# Reading a nanobody's grip on an ArsR family regulator

On one helix of this target, a phenylalanine offers its aromatic ring to the binder. Around it lie other nonpolar side chains, but also glutamates, a lysine and an asparagine, so a binder has to satisfy greasy and charged neighbours at once. The target is a bacterial ArsR family transcriptional regulator, and the binder is a nanobody.

Target sequence: MNFEKLMCGIFGKKRYELLKFLCENADENGFIMIKISEIQSALDLSKPTIIATFKFLEEKKLFRRLKNGLYQIYIKEDI

Starting nanobody: DVQLQASGGGSVQAGGSLRLSCVASQNISNLIFIGWYRQVPGSQRERVALIFKGSLIYAGSVEGRFTISRDNAKNSIYLQMNNLKPEDSAVYYCRAYSGNDYWGQGTQVTVSS

This is the structural model for those sequences.
């Protein structure tokens, strides 16, 4: 049993793949420049799946949309 | 238009290796992603390996055995395929995406048991 299999079991394969991409491509301040359409094409994900994943992270206060194509992952130091 | 030419396919025994190449006809330096897909007759093309922003993305069935790489000076990407299995047999296509979608003609890989 490895970490990735466990994460896929927890989040589902599609959601895990997107979460992994976001973490790998955030800069040192958590910023990510990407369009939803680019994620759709590369990861074979539907727009509703991507939006639902973004909302999941936003509800956890880990993620925000600054403008179209610009997002930020942020983690409070108090965690 | 960007033309993509895939090569390096062939027939090998299980456990063998092949190296695929894909050459682009123009500089694609602003590329969103580029990589390899494969298709067996009667099925949809499936993703094998991509270079997508700062990520290398592999299908689970090839991870640890296949390696994608890029040589910007030669406008090329490669797929090193090690420990090949009969289920890896397919036509392999390179794909480039920049807002427009470009596909190569494909190269056949056949792995015998």
């Amino acid at each position: 049993m490895n970490f990735e299999k466990l994460m896929c079991g927890i989040f589902g394969k599609k959601r895990y793949e997107l979460l992994k991409f976001l973490c790998e491509n955030a800069d040192e301040n958590g910023f990510i420049m990407i369009k939803i359409s680019e994620i759709q094409s590369a990861l074979d994900l539907s727009k509703p799946t991507i939006i639902a994943t973004f909302k999941f992270l936003e509800e956890k206060k880990l993620f925000r949309r600054l403008k179209n194509g610009l997002y930020q992952i942020y983690i409070k130091e108090d965690i | 238009d960007v033309q993509l030419q895939a090569s390096g396919g062939g027939s090998v025994q299980a456990g063998g290796s092949l190296r695929l190449s894909c050459v682009a006809s123009q500089n694609i330096s602003n590329l969103i992603f580029i990589g390899w897909y494969r298709q067996v007759p009667g099925s949809q093309r499936e993703r094998v390996a991509l270079i997508f922003k700062g990520s290398l993305i592999y299908a689970g069935s090839v991870e640890g055995r296949f390696t994608i790489s890029r040589d910007n000076a030669k406008n090329s990407i490669y797929l090193q395929m090690n420990n090949l299995k009969p289920e890896d047999s397919a036509v392999y296509y390179c794909r480039a995406y920049s807002g427009n979608d470009y596909w190569g003609q494909g190269t056949q890989v056949t792995v015998s048991s």

Residues are counted straight along each chain, so nanobody numbers don't follow an antibody scheme. The structures are computer models, and every verdict on binding comes from a predicted interface score, not a measurement.

The phenylalanine is F21. In the starting model, the nanobody's F52 rests against it and against I34, A42 and L43, while K53 also lies on F21 and I34. F33 covers S41 and A42, and R47 forms a salt bridge with E17. S55 hydrogen-bonds to E24 and N25. Each design below changes the reference, which is the starting nanobody until a design is predicted to beat it.

## F33W/F52M/K53T

What happens if F33 becomes the larger tryptophan, F52 a methionine and K53 a short threonine?

The combination is predicted to be very harmful, so the reference stays. F33 had covered S41 and A42, while F52 and K53 had shared F21 and I34. The model can't place any of the replacements reliably. Because the mutations arrive together, none can be singled out.

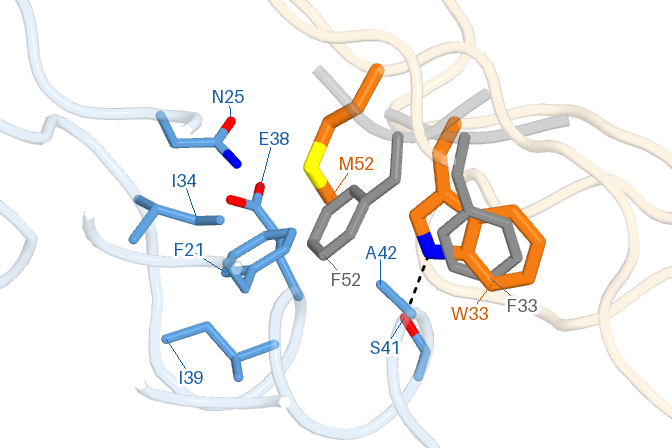
F33W and F52M near target residues F21, I34, S41 and A42, with the old side chains gray, the new ones orange and the target's blue. Here and below, any dashes link polar atoms that lie close in one sampled model; the discussion ignores those that don't recur across predictions.

## I57V

Can I57, at the end of the same binder loop as F52, lose a little bulk?

I57V is predicted to be harmless, with no real gain either, and the reference is unchanged. I57 only grazes the target's E17 and L43, whereas V57 sits against L43. Both side chains are compact and nonpolar, which may be why the swap matters so little.

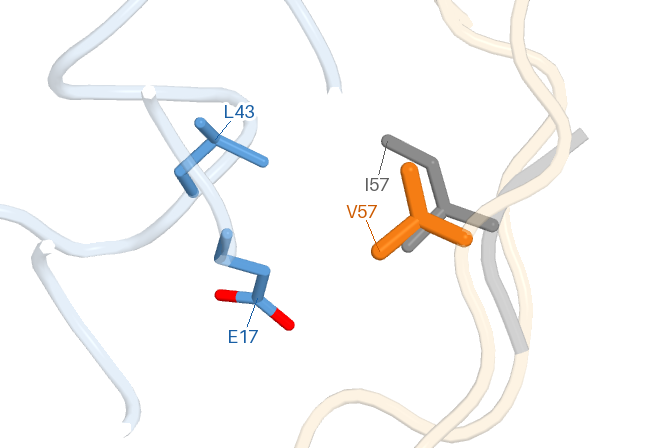
I57V beside target residues E17 and L43.

## F52Y/I57L/D101S

What if F52 gains a hydroxyl as tyrosine, I57 becomes leucine, and D101, which has no steady target contact, becomes serine?

Very harmful is the prediction, and none of these mutations is kept. The reference's F52 contacts with F21, I34, A42 and L43 no longer appear in a trustworthy pose, and L57 and S101 are equally unsettled. The contacts can't say which mutation is responsible.

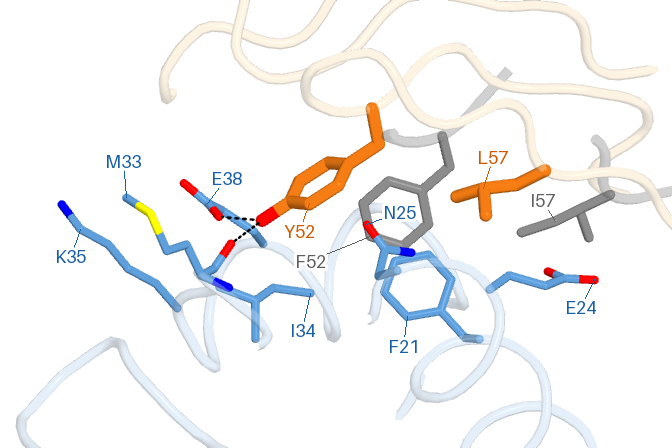
F52Y and I57L near target residues F21, E24, N25 and I34.

## F52M

Does methionine, also nonpolar but without a ring, serve at position 52 when it is the only change?

On its own, F52M is predicted to be very harmful, and F52 remains in the reference. The phenylalanine had spread over F21, I34, A42 and L43; the model finds no reliable place for M52. A likely reason is the loss of the aromatic ring, since methionine keeps the nonpolar character.

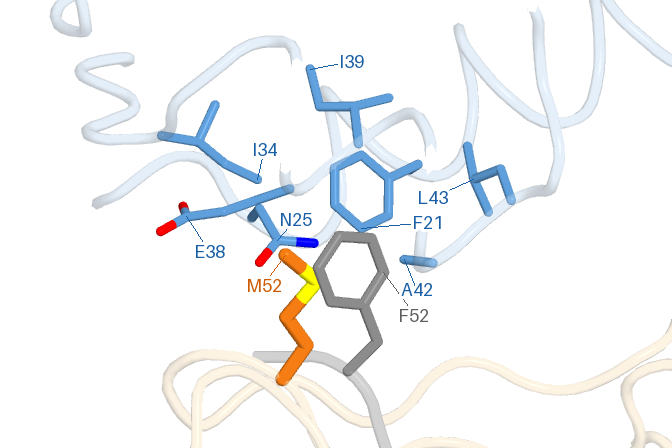
F52M near target residues F21, I34, A42 and L43.

## F52N

Could a small polar asparagine at position 52 make use of the target's N25?

It can, yet F52N is predicted to be harmful, and the reference stands. N52 hydrogen-bonds to N25 and still touches F21, but contact with I34, A42 and L43 is gone. The whole pose shifts: K53 meets E24, and Y97 reaches I34 and E38, while I32 leaves E38, F33 leaves S41 and R47 loses its salt bridge with E17. Asparagine is probably too small and polar for this nonpolar patch.

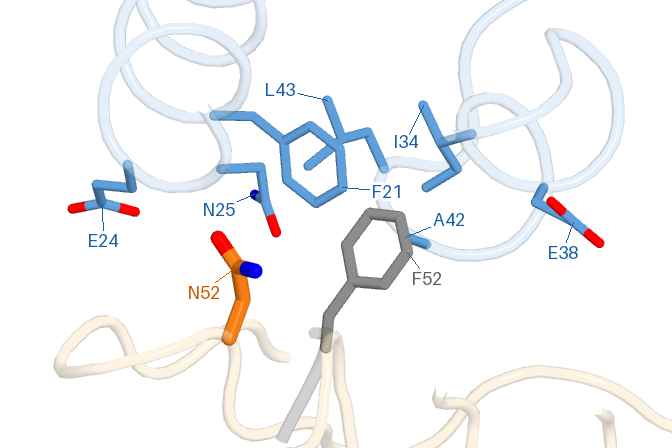
F52N near target residues F21, N25, I34, A42 and L43.

## K53Y/S55P/Y97Q

What if K53 becomes an aromatic tyrosine, S55 a proline and Y97 a glutamine?

This design is predicted to be very harmful, so all three changes are dropped. Before them, K53 lay on F21 and I34, S55 hydrogen-bonded to E24 and N25, and Y97 rested on S41. None of the new side chains has a dependable position, and the combination hides which one matters most.

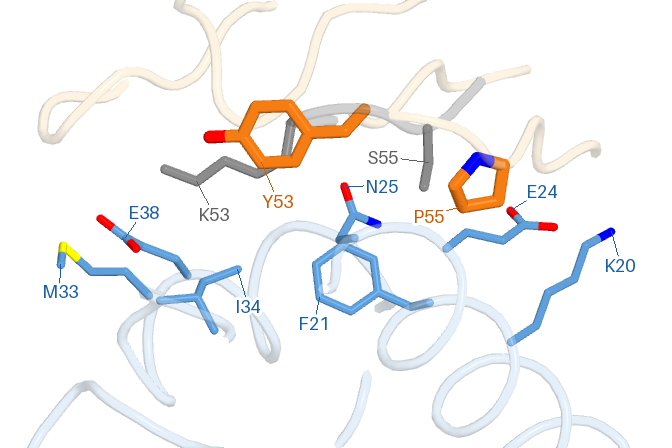
K53Y and S55P near target residues F21, E24, N25 and I34.

## F33Y

What does a single added hydroxyl do at position 33?

F33Y is predicted to be harmful, and the reference keeps F33. The tyrosine still covers S41 and A42 and even gains a hydrogen bond to S41. Meanwhile R95 loses its own hydrogen bond to the backbone of S41. Perhaps the new bond doesn't repay the one it seems to displace.

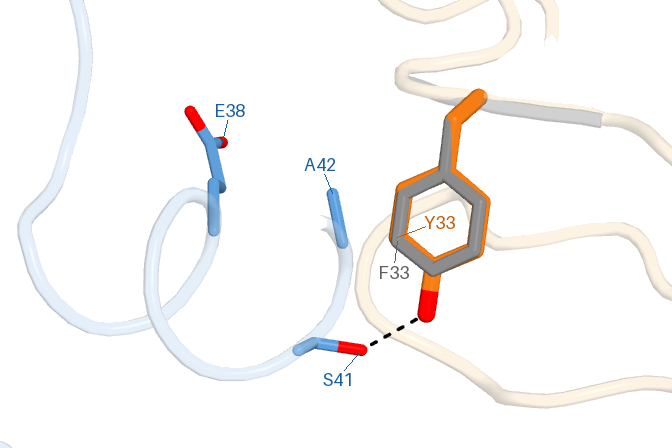
F33Y beside target residues E38, S41 and A42.

## R95Y

Can tyrosine stand in for R95, whose side chain hydrogen-bonds to the backbone of the target's S41?

The prediction is that R95Y is very harmful, and R95 stays. The model gives Y95 no trustworthy pose, so the bond to S41 can't be counted on. Tyrosine is uncharged and has a single hydroxyl where arginine has several polar groups, which may make it a poor substitute here.

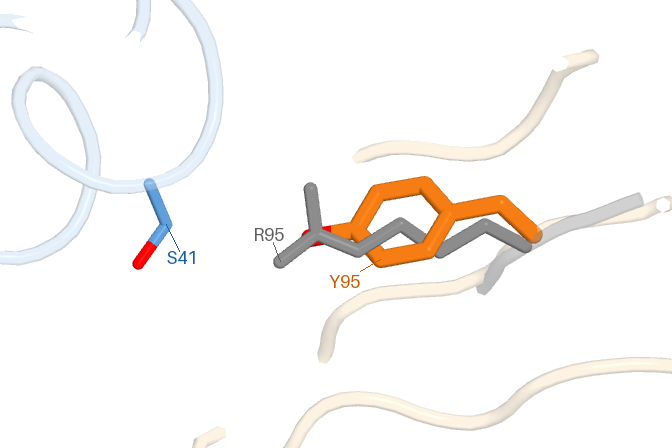
R95Y laid onto the reference's pose, beside target residue S41.

## F33S

What if F33 shrinks to serine?

F33S is predicted to be very harmful, leaving the reference as it was. F33 covers S41 and A42, and the model can't settle S33 against them. Serine is small and polar, so it probably leaves much of that surface uncovered.

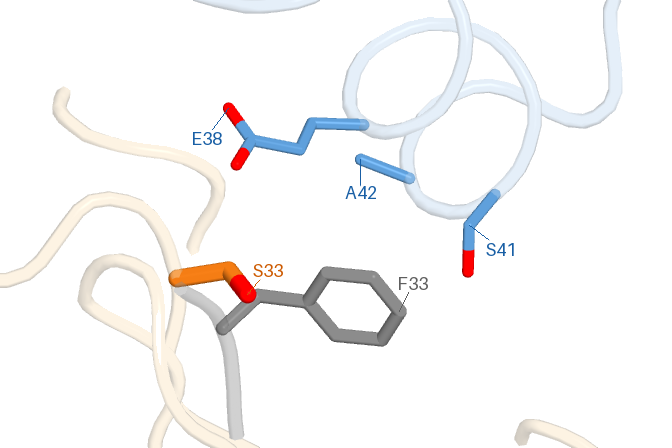
F33S beside target residues E38, S41 and A42.

## K53G

And if K53 loses its side chain altogether?

K53G is predicted to be helpful, and G53 joins the reference. The lysine had rested on F21 and I34, whereas the glycine merely brushes F21 and N25. R47 also loses its contact with L43 and its hydrogen bond to that residue's backbone. These changes are mostly losses, so the contacts don't explain the gain.

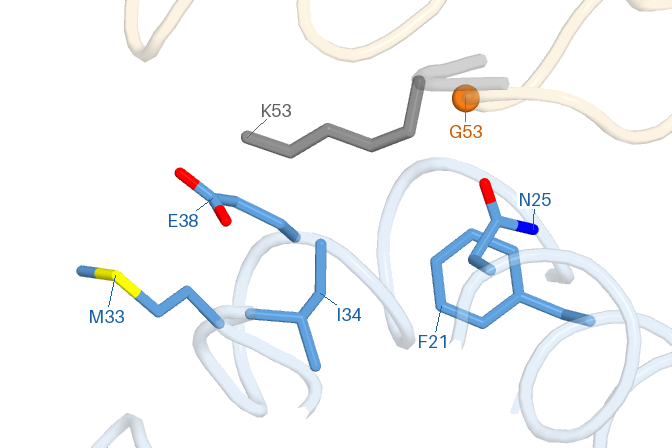
K53G near target residues F21, N25 and I34.

## S55D

Can S55, which hydrogen-bonds to E24 and N25, become an aspartate?

S55D is predicted to be very harmful, and the reference keeps its serine. No reliable pose emerges for D55. Aspartate can still form hydrogen bonds, but it brings a negative charge close to the target's negative E24, and repulsion between them is a plausible cause.

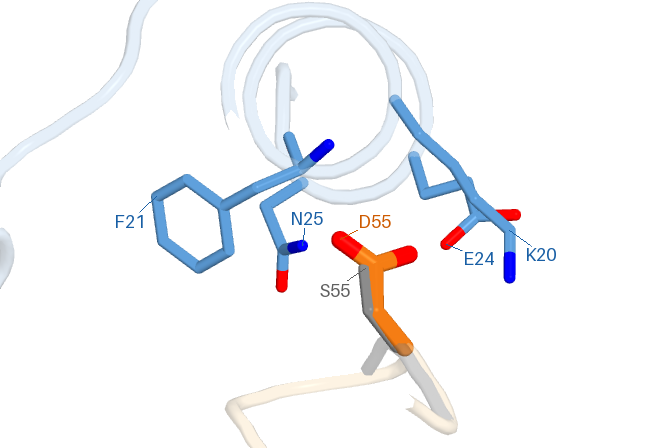
S55D laid onto the reference's pose, near target residues E24 and N25.

## F52V/G53R/Y97L

What if F52 shrinks to valine, G53 becomes a long, charged arginine and Y97 turns into leucine?

Together they are predicted to be very harmful, and the reference holds. In it, F52 now reaches I39 as well as F21, I34, A42 and L43, and Y97 touches E38 and S41. All three replacements lack a dependable pose, and nothing here separates their effects.

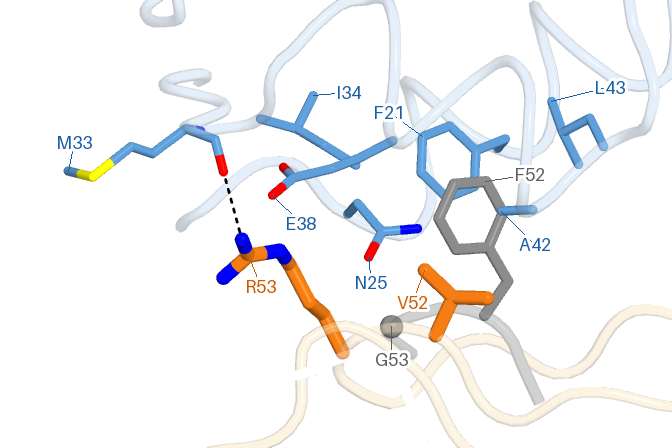
F52V and G53R near target residues F21, N25, I34, A42 and L43.

## N30S/I32V/G54R

What if N30 becomes serine, I32 trims to valine and G54 gains an arginine side chain?

This set is predicted to be helpful, and all three mutations enter the reference. Position 30 has no steady target contact before or after, and V32 stays against E38 as I32 did. At position 54 the backbone hydrogen bond to N25 survives, while the arginine side chain lies on N25 and hydrogen-bonds to the backbone of A26. R47 also regains its bond to the backbone of L43. Most new contacts come from R54, but no design isolates its share.

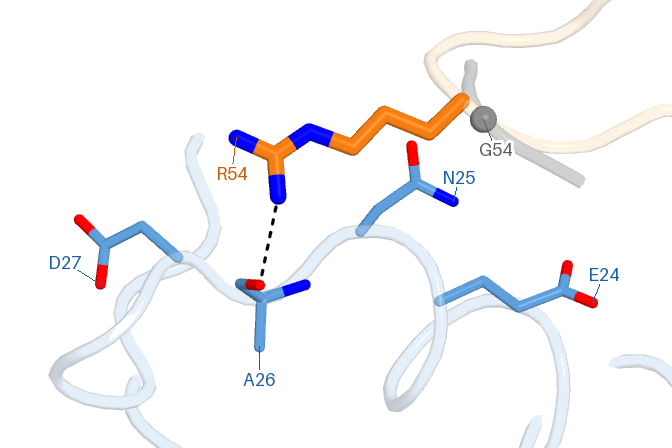
G54R near target residues E24, N25, A26 and D27.

## F33H/L50M/S55H

What if F33 and S55 both become histidine, while L50, which rests on A42, becomes methionine?

The trio is predicted to be very harmful, and the reference doesn't change. F33 had covered S41 and A42, and S55 had hydrogen-bonded to E24 and N25. The model fixes none of the new side chains with confidence, so the damage can't be assigned to one position.

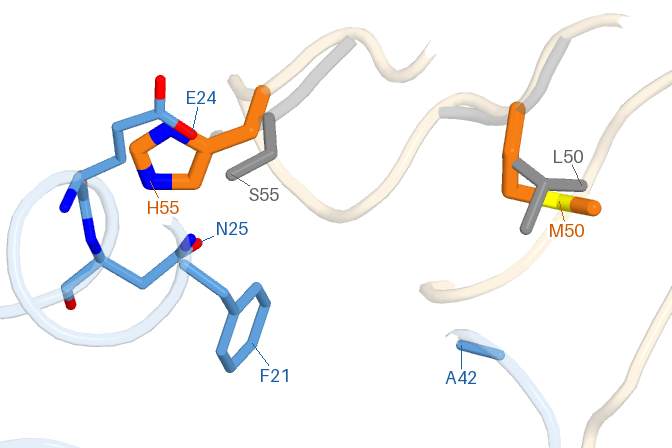
L50M and S55H laid onto the reference's pose, near target residues F21, E24, N25 and A42.

## I57R

With E17 and E24 nearby, could a positive charge at position 57 pay off?

I57R is predicted to be very harmful, even though R57 forms salt bridges with both glutamates. I57 remains in the reference, where it just grazes L43. The arginine also crowds the target's K20, which has the same charge, and R47 loses both its salt bridge with E17 and its bond to the backbone of L43. The two arginines may be competing for E17.

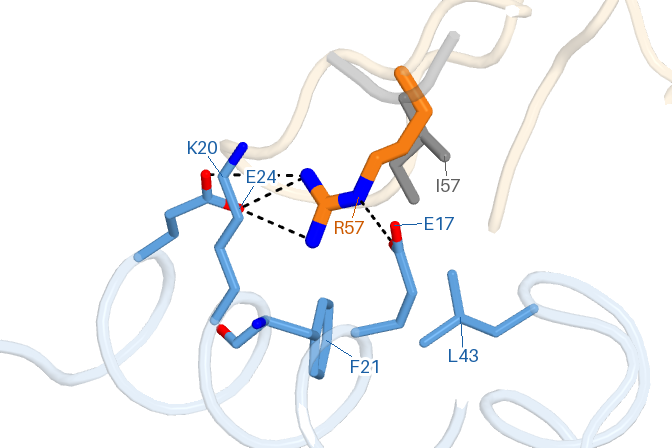
I57R near target residues E17, K20, F21, E24 and L43.

## S55G

What remains if S55 gives up its side chain?

S55G is predicted to be very harmful, so the serine is kept. G55 hardly meets E24 and N25, and the serine's hydrogen bonds to them vanish. F52 gains a backbone hydrogen bond to N25 and R54 touches D27, but these seem not to compensate for the missing hydroxyl.

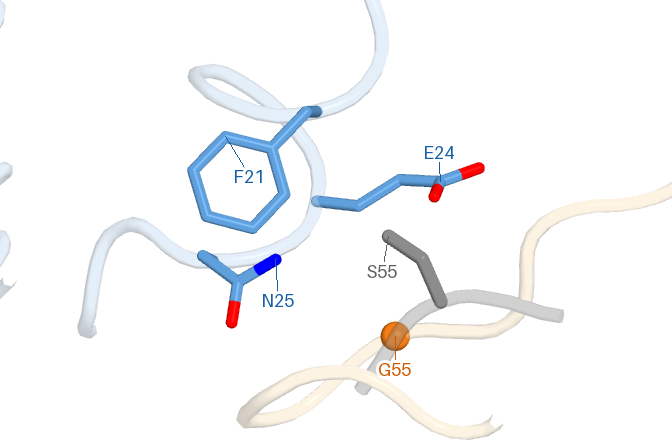
S55G near target residues F21, E24 and N25.

## V32I/F52V/Y97L

What if V32 returns to isoleucine while F52 becomes valine and Y97 leucine?

The result is predicted to be very harmful, and the reference is untouched. V52 keeps F21 and A42 but loses I34, I39 and L43. I32 only skims M33 and E38, and L97 keeps E38 but not S41. S55 and I57 pick up F21, and I57 also meets A42, yet R47 loses E17 and the backbone of L43, and R95 loses the backbone of S41. The smaller V52 may contribute, but the mutations aren't separated.

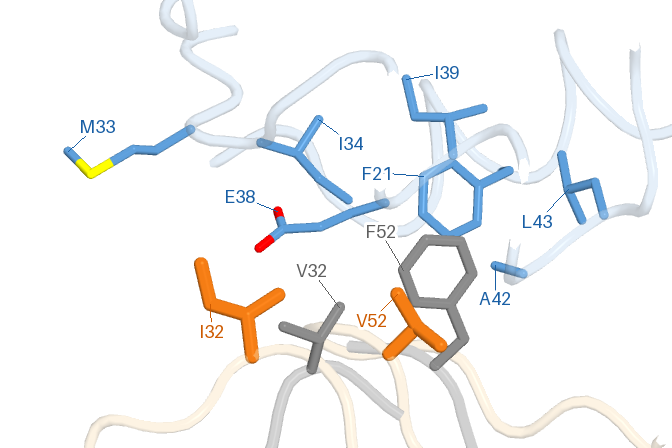
V32I and F52V near target residues F21, I34, E38, I39, A42 and L43.

## F52K

Can a long, positively charged lysine replace F52?

F52K is predicted to be very harmful, and F52 stays. The phenylalanine touches F21, I34, I39, A42 and L43, and K52 finds no dependable pose among them. These neighbours are all nonpolar, so a charge probably sits poorly there.

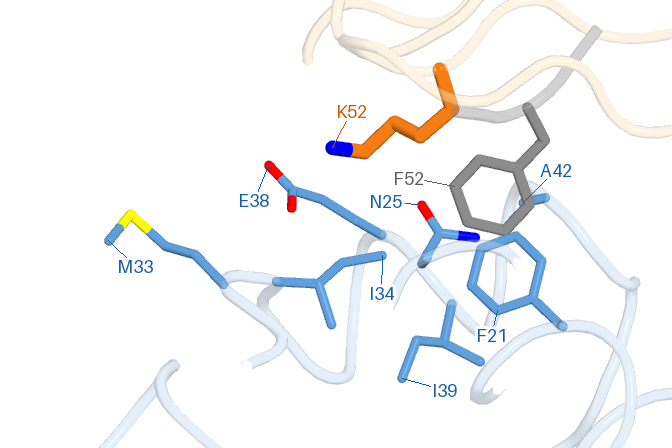
F52K near target residues F21, I34, I39 and A42.

## I57F

What if I57 grows into an aromatic phenylalanine?

I57F is predicted to be helpful, and F57 joins the reference. Where I57 grazed L43, F57 lies against E17, K20, F21 and L43. The backbone of the neighbouring L56 also hydrogen-bonds to K20, though R47 gives up its bond to the backbone of L43. The larger nonpolar ring probably helps by covering more of the target.

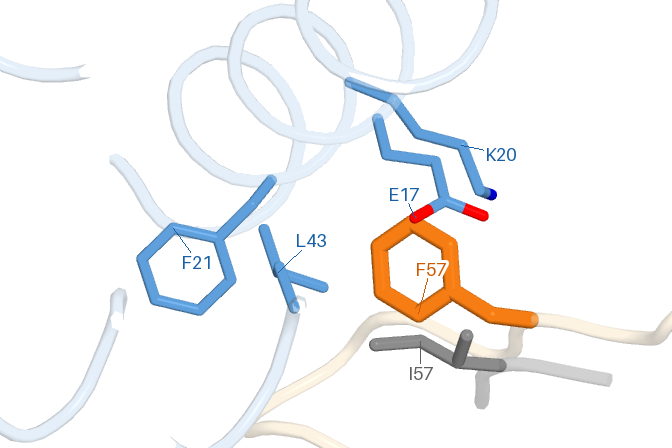
I57F near target residues E17, K20, F21 and L43.

## The design that remains

The overall best carries N30S, I32V, K53G, G54R and I57F, and is predicted to be far better than the starting nanobody.

Final nanobody: DVQLQASGGGSVQAGGSLRLSCVASQNISSLVFIGWYRQVPGSQRERVALIFGRSLFYAGSVEGRFTISRDNAKNSIYLQMNNLKPEDSAVYYCRAYSGNDYWGQGTQVTVSS

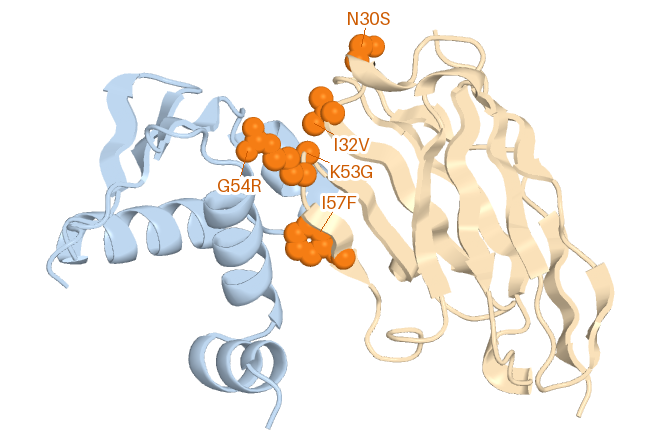
The whole final complex, with the target pale blue, the binder pale orange and the side chains that differ from the start shown as orange spheres.

## What this target wants from a binder

The predictions favor an aromatic, nonpolar side chain at position 52, set among F21, I34, I39, A42 and L43. Methionine, asparagine and lysine each fail there alone; tyrosine and valine appear only in harmful combinations. Position 57 also favors a large nonpolar ring, beside F21 and L43. Valine is tolerated, but arginine is not, despite its salt bridges.

At position 33, phenylalanine suits S41 and A42 better than tyrosine or serine. Position 55 calls for serine's small hydroxyl near E24 and N25: removing it or adding a negative charge is predicted to be costly. R95 is worth keeping for the backbone of S41, at least over tyrosine. R47's salt bridge with E17 also looks worth protecting, though R47 itself is never mutated.

Glycine is favored over lysine at position 53, for reasons the contacts leave open. Arginine at 54 looks promising beside N25 and A26, but it arrives with N30S and I32V, so its own value is uncertain. The roles of L50 and Y97 are equally unresolved, because they change only in combinations.

What to avoid, then, is polarity or charge in the nonpolar patch, negative charge beside E24, and any new contact that costs an established one. A gained hydrogen bond or salt bridge is not, by itself, a sign of a better predicted binder.